The target is a type I antifreeze protein from Brucellaceae, possibly a single domain of it.

Target sequence: MADPKFYLGMGCSSAVTYDELLPLAEEALTKGGCSRPDGIATLSTKRGNPAWVQLAVHYGCELRFFDASRLEDETPRLNSPSQETFKAVGCHGVAEAAALAAAGPNGHLVVGKIASARSTAALAMVPTFPL

Starting minibinder: NMSEEEKKEEIKAKKELLNILFDIYVKVKKIADANGDSEEMRKIRKDLDAMNEYILEIYREIRELQ

Backbone model:
Amino acid sequence: MADPKFYLGMGCSSAVTYDELLPLAEEALTKGGCSRPDGIATLSTKRGNPAWVQLAVHYGCELRFFDASRLEDETPRLNSPSQETFKAVGCHGVAEAAALAAAGPNGHLVVGKIASARSTAALAMVPTFPL
Amino acid sequence: NMSEEEKKEEIKAKKELLNILFDIYVKVKKIADANGDSEEMRKIRKDLDAMNEYILEIYREIRELQ
């Protein structure tokens, strides 16, 4: 197996800062045994906050935004679905679902949802095969 | 048709620009948030939205060079 790909999914309040996102991202990556994600993904309503580009530049990786309906498609694969999240944003999880959506159908969660005061993170891995 | 060295220099320049834009964005947003919801602050918030769109475009350009 070639080196696997890792996808960091994150959720947050609208006012989150880069300095708040970075420590939680680092925690998820450490728990997943990787130093850098191949991509970062979050809910599309967060696109207006430049902290996401700043985080993606820090890791030198892909940045993707998914709307709530796309993230809701991932609900059967979530470790930690949340009715409160569904009421708030229209999907049962943001961090785990964004990680899985970015990883694709062959991905799986290697770090389930972790949280800080204003953000959540999860990590998905997808194996890659040579050729 | 850019050489690999030219690509590295261009990426470095774009990252430096992004760091400046991040700093300006944060400082201007802090001022706007402290001054409430006036017509002048709404114009500034629209300018911040436009700055974020520029940030996203610069990031896309970096990814295309890599």
């Amino acid at each position: 197996m070639a080196d696997p790909k890792f996808y960091l999914g994150m959720g947050c309040s609208s006012a989150v800062t880069y300095d708040e996102l970075l420590p939680l991202a680092e925690e998820a990556l450490t728990k997943g045994g990787c130093s850098r994600p191949d991509g970062i993904a979050t809910l599309s309503t967060k696109r207006g906050n430049p902290a996401w580009v700043q985080l993606a530049v820090h890791y030198g990786c892909e940045l993707r935004f998914f709307d709530a309906s796309r993230l809701e498609d991932e609900t059967p694969r979530l470790n930690s679905p949340s009715q409160e999240t569904f009421k708030a944003v229209g999907c049962h999880g943001v961090a785990e679902a964004a990680a899985l959506a970015a990883a694709g159908p062959n991905g799986h969660l290697v770090v389930g949802k972790i949280a800080s005061a204003r953000s959540t993170a999860a990590l998905a891995m997808v194996p890659t095969f040579p050729l | 048709n850019m050489s690999e060295e030219e690509k590295k220099e261009e990426i470095k320049a774009k990252k430096e620009l992004l760091n400046i834009l991040f700093d300006i964005y944060v400082k201007v947003k802090k001022i706007a948030d402290a001054n409430g919801d006036s017509e002048e602050m709404r114009k500034i918030r629209k300018d911040l939205d436009a700055m974020n769109e520029y940030i996203l475009e610069i990031y896309r350009e970096i990814r295309e060079l890599q």

All structures and outcomes here come from computation, not from experiment.

## Variant 1: Y25W

Y25, on the binder's first helix, rests against target P50. Y25W is predicted to improve binding. The tryptophan stays on P50, and binder I55 now reaches that proline too. The larger ring probably covers the proline's nonpolar surface better. This variant becomes the incumbent, the design on which further mutations are made.

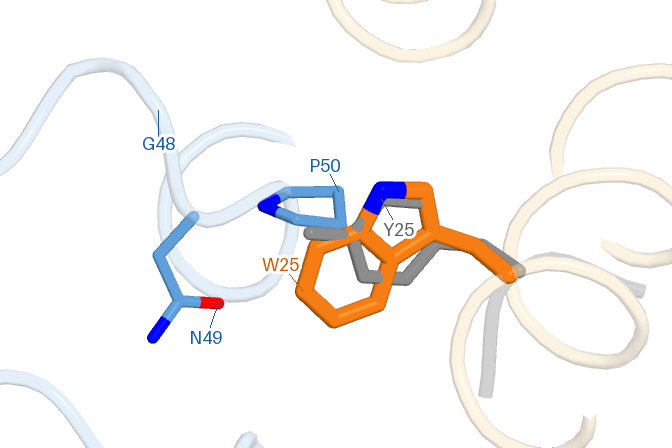
Y25W beside target G48, N49 and P50, with the old side chain gray, the new one orange and target residues blue. Each close-up shows one of several predicted models, with close polar atoms joined by dashes; the text goes by what most predictions agree on, which may be fewer bonds.

## Variant 2: E39P/R63M

On the binder's second helix, E39 has no lasting target contact, while R63 hydrogen-bonds to the backbone of target G60 and lies against C61. Think of E39P/R63M as neutral for predicted binding. P39 also stays off the target, M63 meets target E62, and binder Y59 gains a hydrogen bond to the target's L63 backbone. The new contacts may offset the lost ones. Neither mutation is kept.

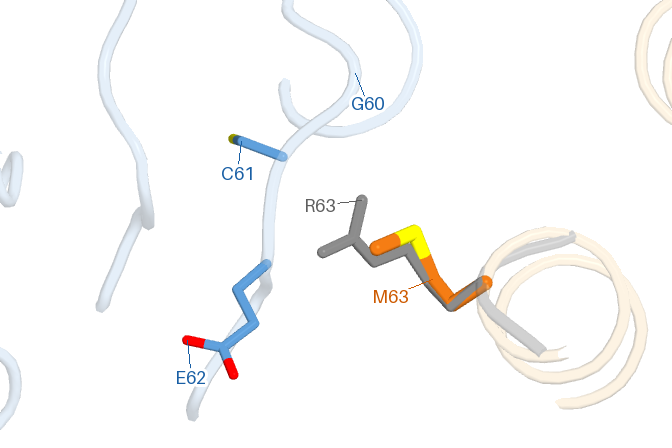
R63M with target G60, C61 and E62.

## Variant 3: E53S/I55L

Also on helix 2, E53 forms a salt bridge with target R47, and I55 sits against target P50 and V53. E53S/I55L in the binder greatly weakens modelled binding to the target. No reliable bound arrangement emerges, so there are no new contacts to read. Losing the charge pair, reshaping the hydrophobic side chain, or both could be responsible. The incumbent stays.

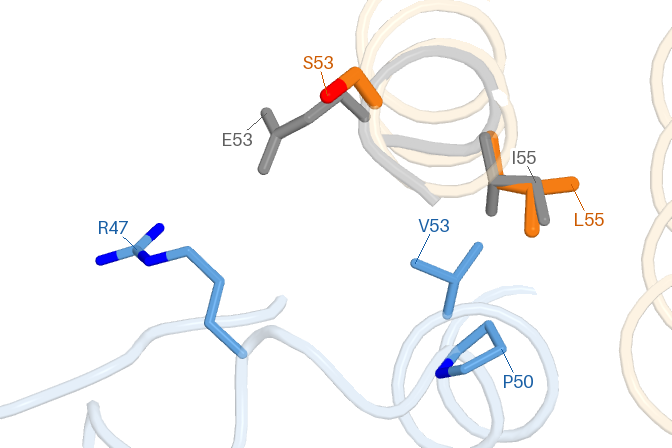
E53S/I55L with target R47, P50 and V53.

## Variant 4: K15M

K15 on helix 1 leans on target V57. The binder carrying K15M is predicted to fall far short of the incumbent. Methionine still touches V57, and binder Y59 adds a hydrogen bond to the target's L63 backbone, so the contacts do not explain the drop. K15 is retained.

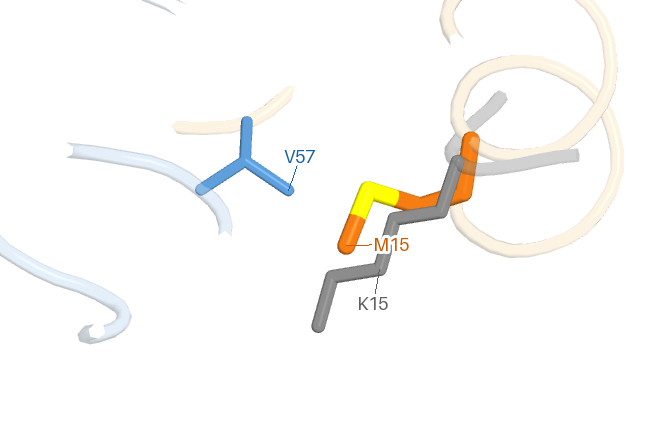
K15M next to target V57.

## Variant 5: I55L/R60E

Binder I55 contacts target P50 and V53, and R60, further along helix 2, sits near the likewise positive target R47. Note that I55L/R60E sharply weakens predicted affinity. L55 only grazes its two partners and E60 finds no stable contact, although binder L18 picks up target V53. Leucine's different branching may fit less snugly, but its effect cannot be separated from the charge reversal. Both are dropped.

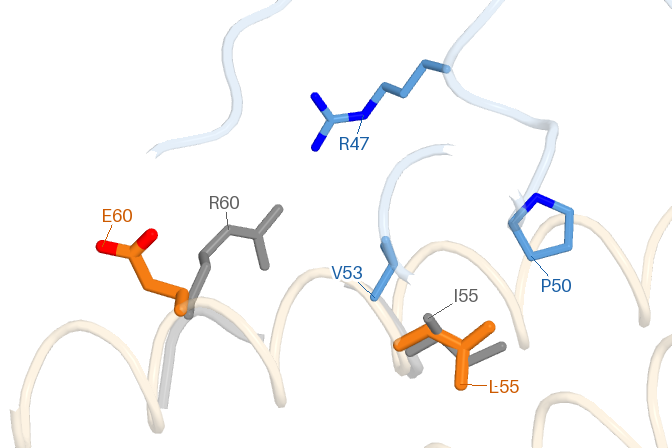
I55L/R60E with target R47, P50 and V53.

## Variant 6: R63K

Binder R63 reaches the target's G60 backbone and C61. The modelled interface with R63K is worse than the incumbent's. Lysine keeps the charge but hardly reaches either residue. It may give up arginine's contacts without finding a substitute, as methionine did at target E62. R63 stays.

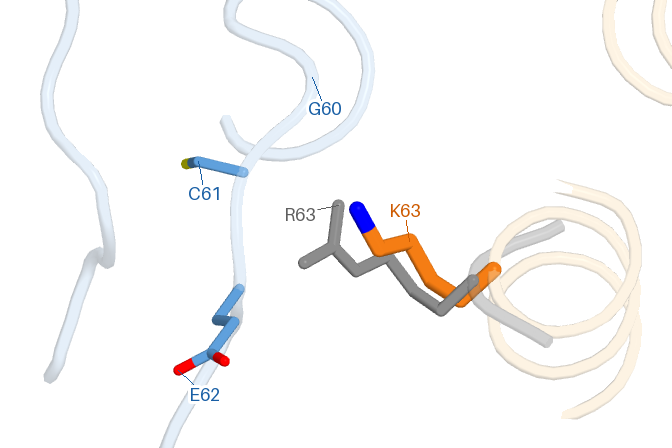
R63K beside target G60, C61 and E62.

## Variant 7: I55W/R63W

Tryptophan replaces both binder I55, which covers target P50 and V53, and binder R63, which meets target G60 and C61. I55W/R63W is expected to weaken binding severely. The binder can no longer be placed on the target with confidence. Excess bulk is a plausible cause, though either position could be at fault, and the pair is discarded.

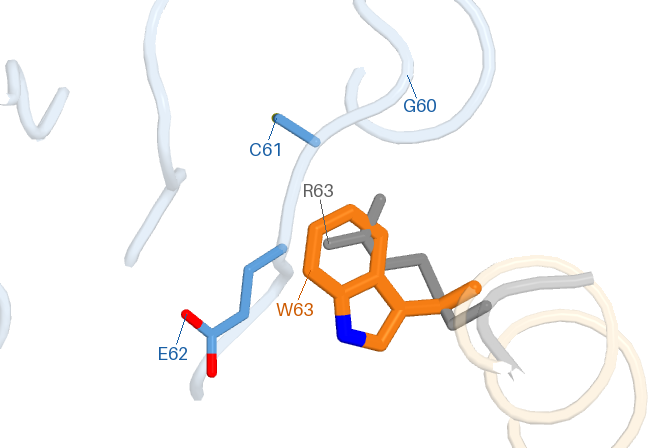
R63W with target G60, C61 and E62.

## Variant 8: Y59F

Y59 on helix 2 nestles among target V53, A56, V57 and L63 and hydrogen-bonds to the C61 backbone. Think of Y59F as a major downgrade to predicted binding. No dependable complex results. Since only the hydroxyl is removed, its backbone hydrogen bond probably fixes the ring in this hydrophobic patch. The tyrosine remains.

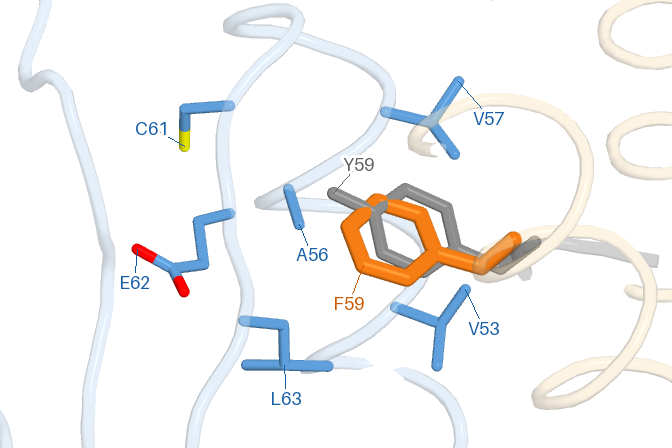
Y59F among target V53, A56, V57, C61 and L63.

## Variant 9: F22Y/L56Y

F22 on helix 1 touches target P50, V53 and Q54, and L56 on helix 2 touches target R47 and V53. F22Y/L56Y in the binder strengthens computed binding to the target.

Y22 hydrogen-bonds to the backbone of target Y18 and lies against Y18, P50, A51 and Q54. Y56 keeps leucine's partners, reaches target F65 and bonds to the R47 backbone. Elsewhere, binder L18 meets target V53, binder N19 bonds to target Q54, and binder Y59 bonds to the target's L63 backbone. The broader footprint probably helps, though this variant alone cannot apportion the credit. It becomes the incumbent, with W25 still in place.

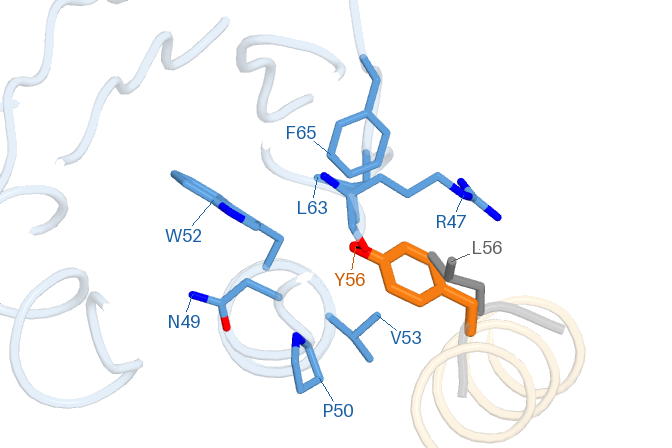
L56Y with target residues including R47, P50, V53 and F65.

## Variant 10: E53Y

In the new incumbent, binder E53 only brushes target R47. The binder carrying E53Y underperforms the incumbent in predicted binding. Y53 gains no lasting contact, and binder Y56 loses its hydrogen bond and packing with target R47, along with its contact with F65. The extra ring may unsettle Y56, one helical turn away. E53 is retained.

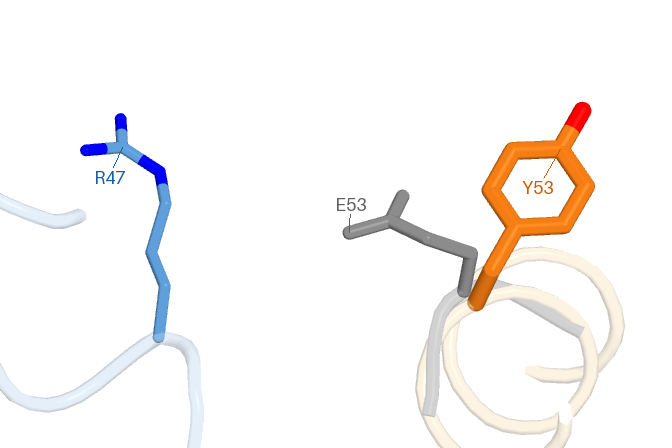
E53Y near target R47.

## Variant 11: Y22F/Y56F

Binder Y22 and Y56 hydrogen-bond to the backbones of target Y18 and R47, respectively. Note that Y22F/Y56F leaves predicted affinity about as it is. Both bonds disappear, as do the contacts of binder L18 with target V53 and binder N19 with target Q54. F22 returns to target P50, V53 and Q54, while F56 still covers R47, V53 and F65.

The two hydroxyls therefore look dispensable as a pair. This sequence differs from the previous incumbent only by L56F, which suggests that a ring at 56 supplies much of the earlier gain. The incumbent keeps its tyrosines.

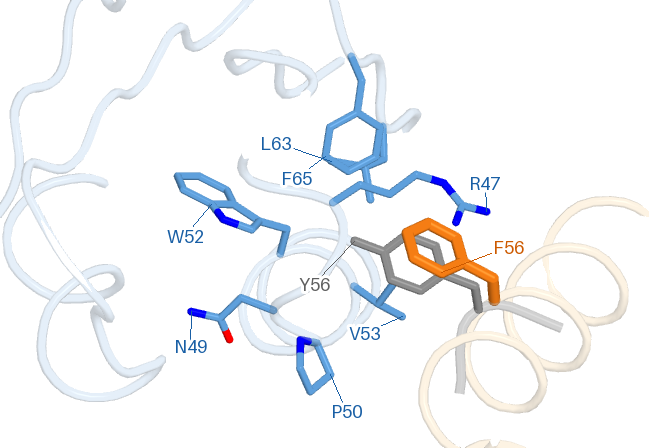
Y56F with target residues including R47, V53 and F65.

## Variant 12: Y59H

Binder Y59 now bonds to the backbones of both target C61 and L63 from its hydrophobic patch. The modelled interface with Y59H is far worse than the incumbent's. H59 holds no stable contact, the binder shifts on the target, and its R60 leaves the vicinity of target R47. Histidine is probably too short and polar to do tyrosine's two jobs, and it is not adopted.

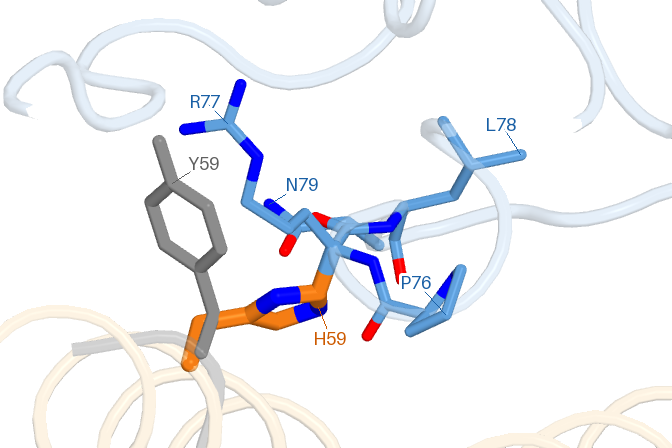
Y59H, with the old binder laid onto the new pose, and target P76, R77, L78 and N79.

## Variant 13: R60S

Binder R60 places a positive charge close to target R47. R60S is predicted to weaken binding. Serine makes no lasting contact, and binder N52 loses its packing against target G48. Removing a like charge might be expected to help, so the contacts leave this result largely unexplained. Serine's lower helix propensity could contribute. R60 stays.

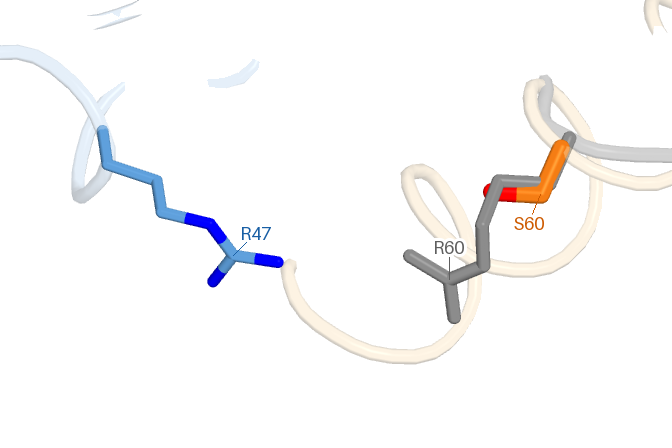
R60S near target R47.

## Variant 14: N19T

N19 on helix 1 hydrogen-bonds to target Q54. Think of N19T as a steep downgrade to expected binding. There is no trustworthy placement of the binder to inspect. The Q54 bond alone is an unlikely explanation, because Y22F/Y56F loses it without evident cost. Threonine's beta branch may instead disturb the helix or its neighbours. N19 is kept.

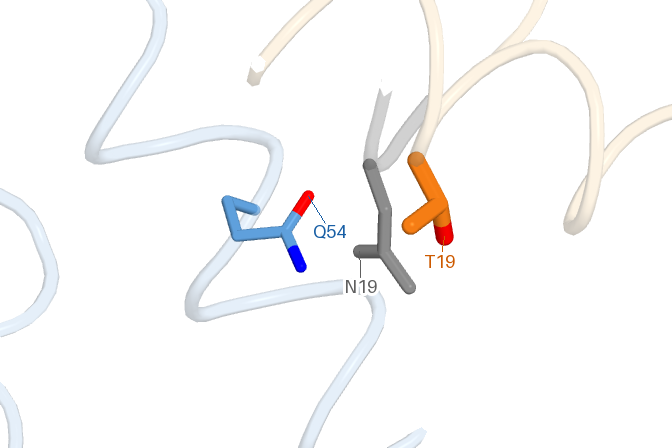
N19T beside target Q54.

## Variant 15: I55K/R63L

Binder I55 lies over target P50 and V53, and binder R63 engages target G60 and C61. I55K/R63L in the binder leaves computed binding roughly unchanged. K55 keeps both packing partners, presumably through its aliphatic stem, and hydrogen-bonds to target Q54, while L63 only skims target C61 and E62. Binder N52 trades packing against target G48 for a backbone hydrogen bond, and binder Y59 loses target V53. Gains and losses may cancel, and the incumbent stands.

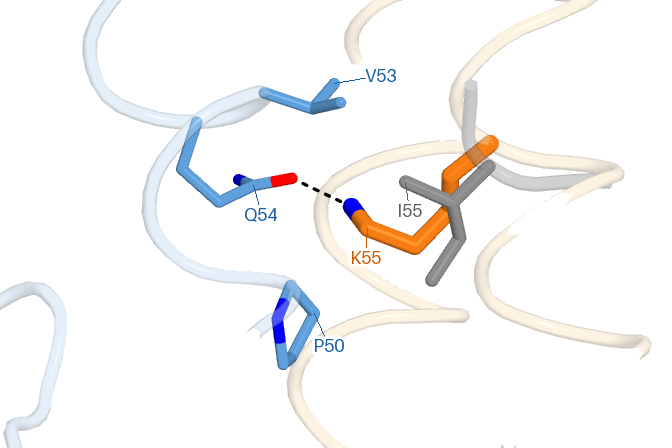
I55K with target P50, V53 and Q54.

## Variant 16: Y22L/E53Q

Binder Y22 spans target Y18, P50, A51 and Q54, while binder E53 is at the fringe of target R47. The binder carrying Y22L/E53Q is predicted to trail the incumbent by a wide margin. No convincing bound arrangement is found. Losing the ring at 22 is a plausible cause, but so is losing the charge at 53. Neither mutation is carried forward.

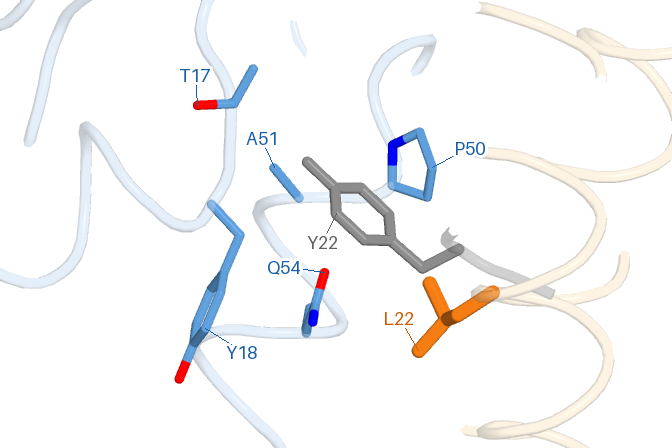
Y22L with target T17, Y18, P50, A51 and Q54.

## The best design and what the predictions favor

The best design is variant 9, which carries F22Y/Y25W/L56Y relative to the start. It has a confidently modelled interface and is predicted to bind better than the starting binder.

Final sequence: NMSEEEKKEEIKAKKELLNILYDIWVKVKKIADANGDSEEMRKIRKDLDAMNEYIYEIYREIRELQ

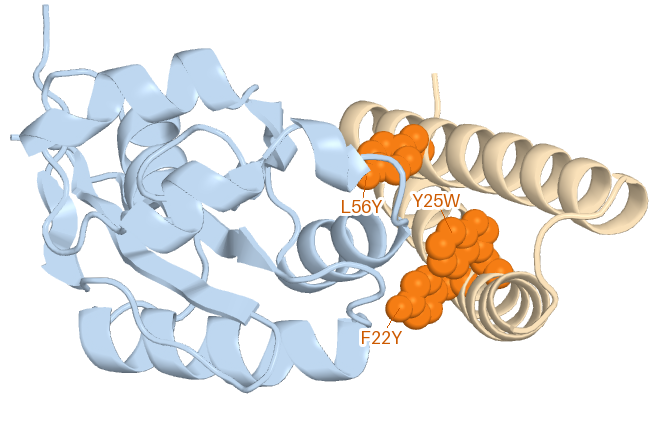
The whole final complex, with the target pale blue, the binder pale orange and the side chains of F22Y/Y25W/L56Y as orange spheres.

The predictions favor a binder that lays aromatic rings around the target's P50 to V57 helix and hydrogen-bonds to the backbone nearby. On the binder, that means tyrosine specifically at 59, tryptophan at 25 over target P50, and rings at 22 and 56, where paired tyrosines and paired phenylalanines do about equally well. Position 55 appears to need close packing on target P50 and V53, which isoleucine provides, as does lysine alongside R63L. Binder N52 bonds to the target's R47 backbone but is never varied.

Around that core, the predictions favor keeping binder K15, N19, E53 and R60, however modest or unfavorable their contacts look. Arginine is preferred to lysine at 63, although methionine and leucine are tolerated in the pairs tested. The changes to avoid are phenylalanine or histidine at 59 and, on the evidence of double mutants only, leucine at 22 or 55 and tryptophan at both 55 and 63.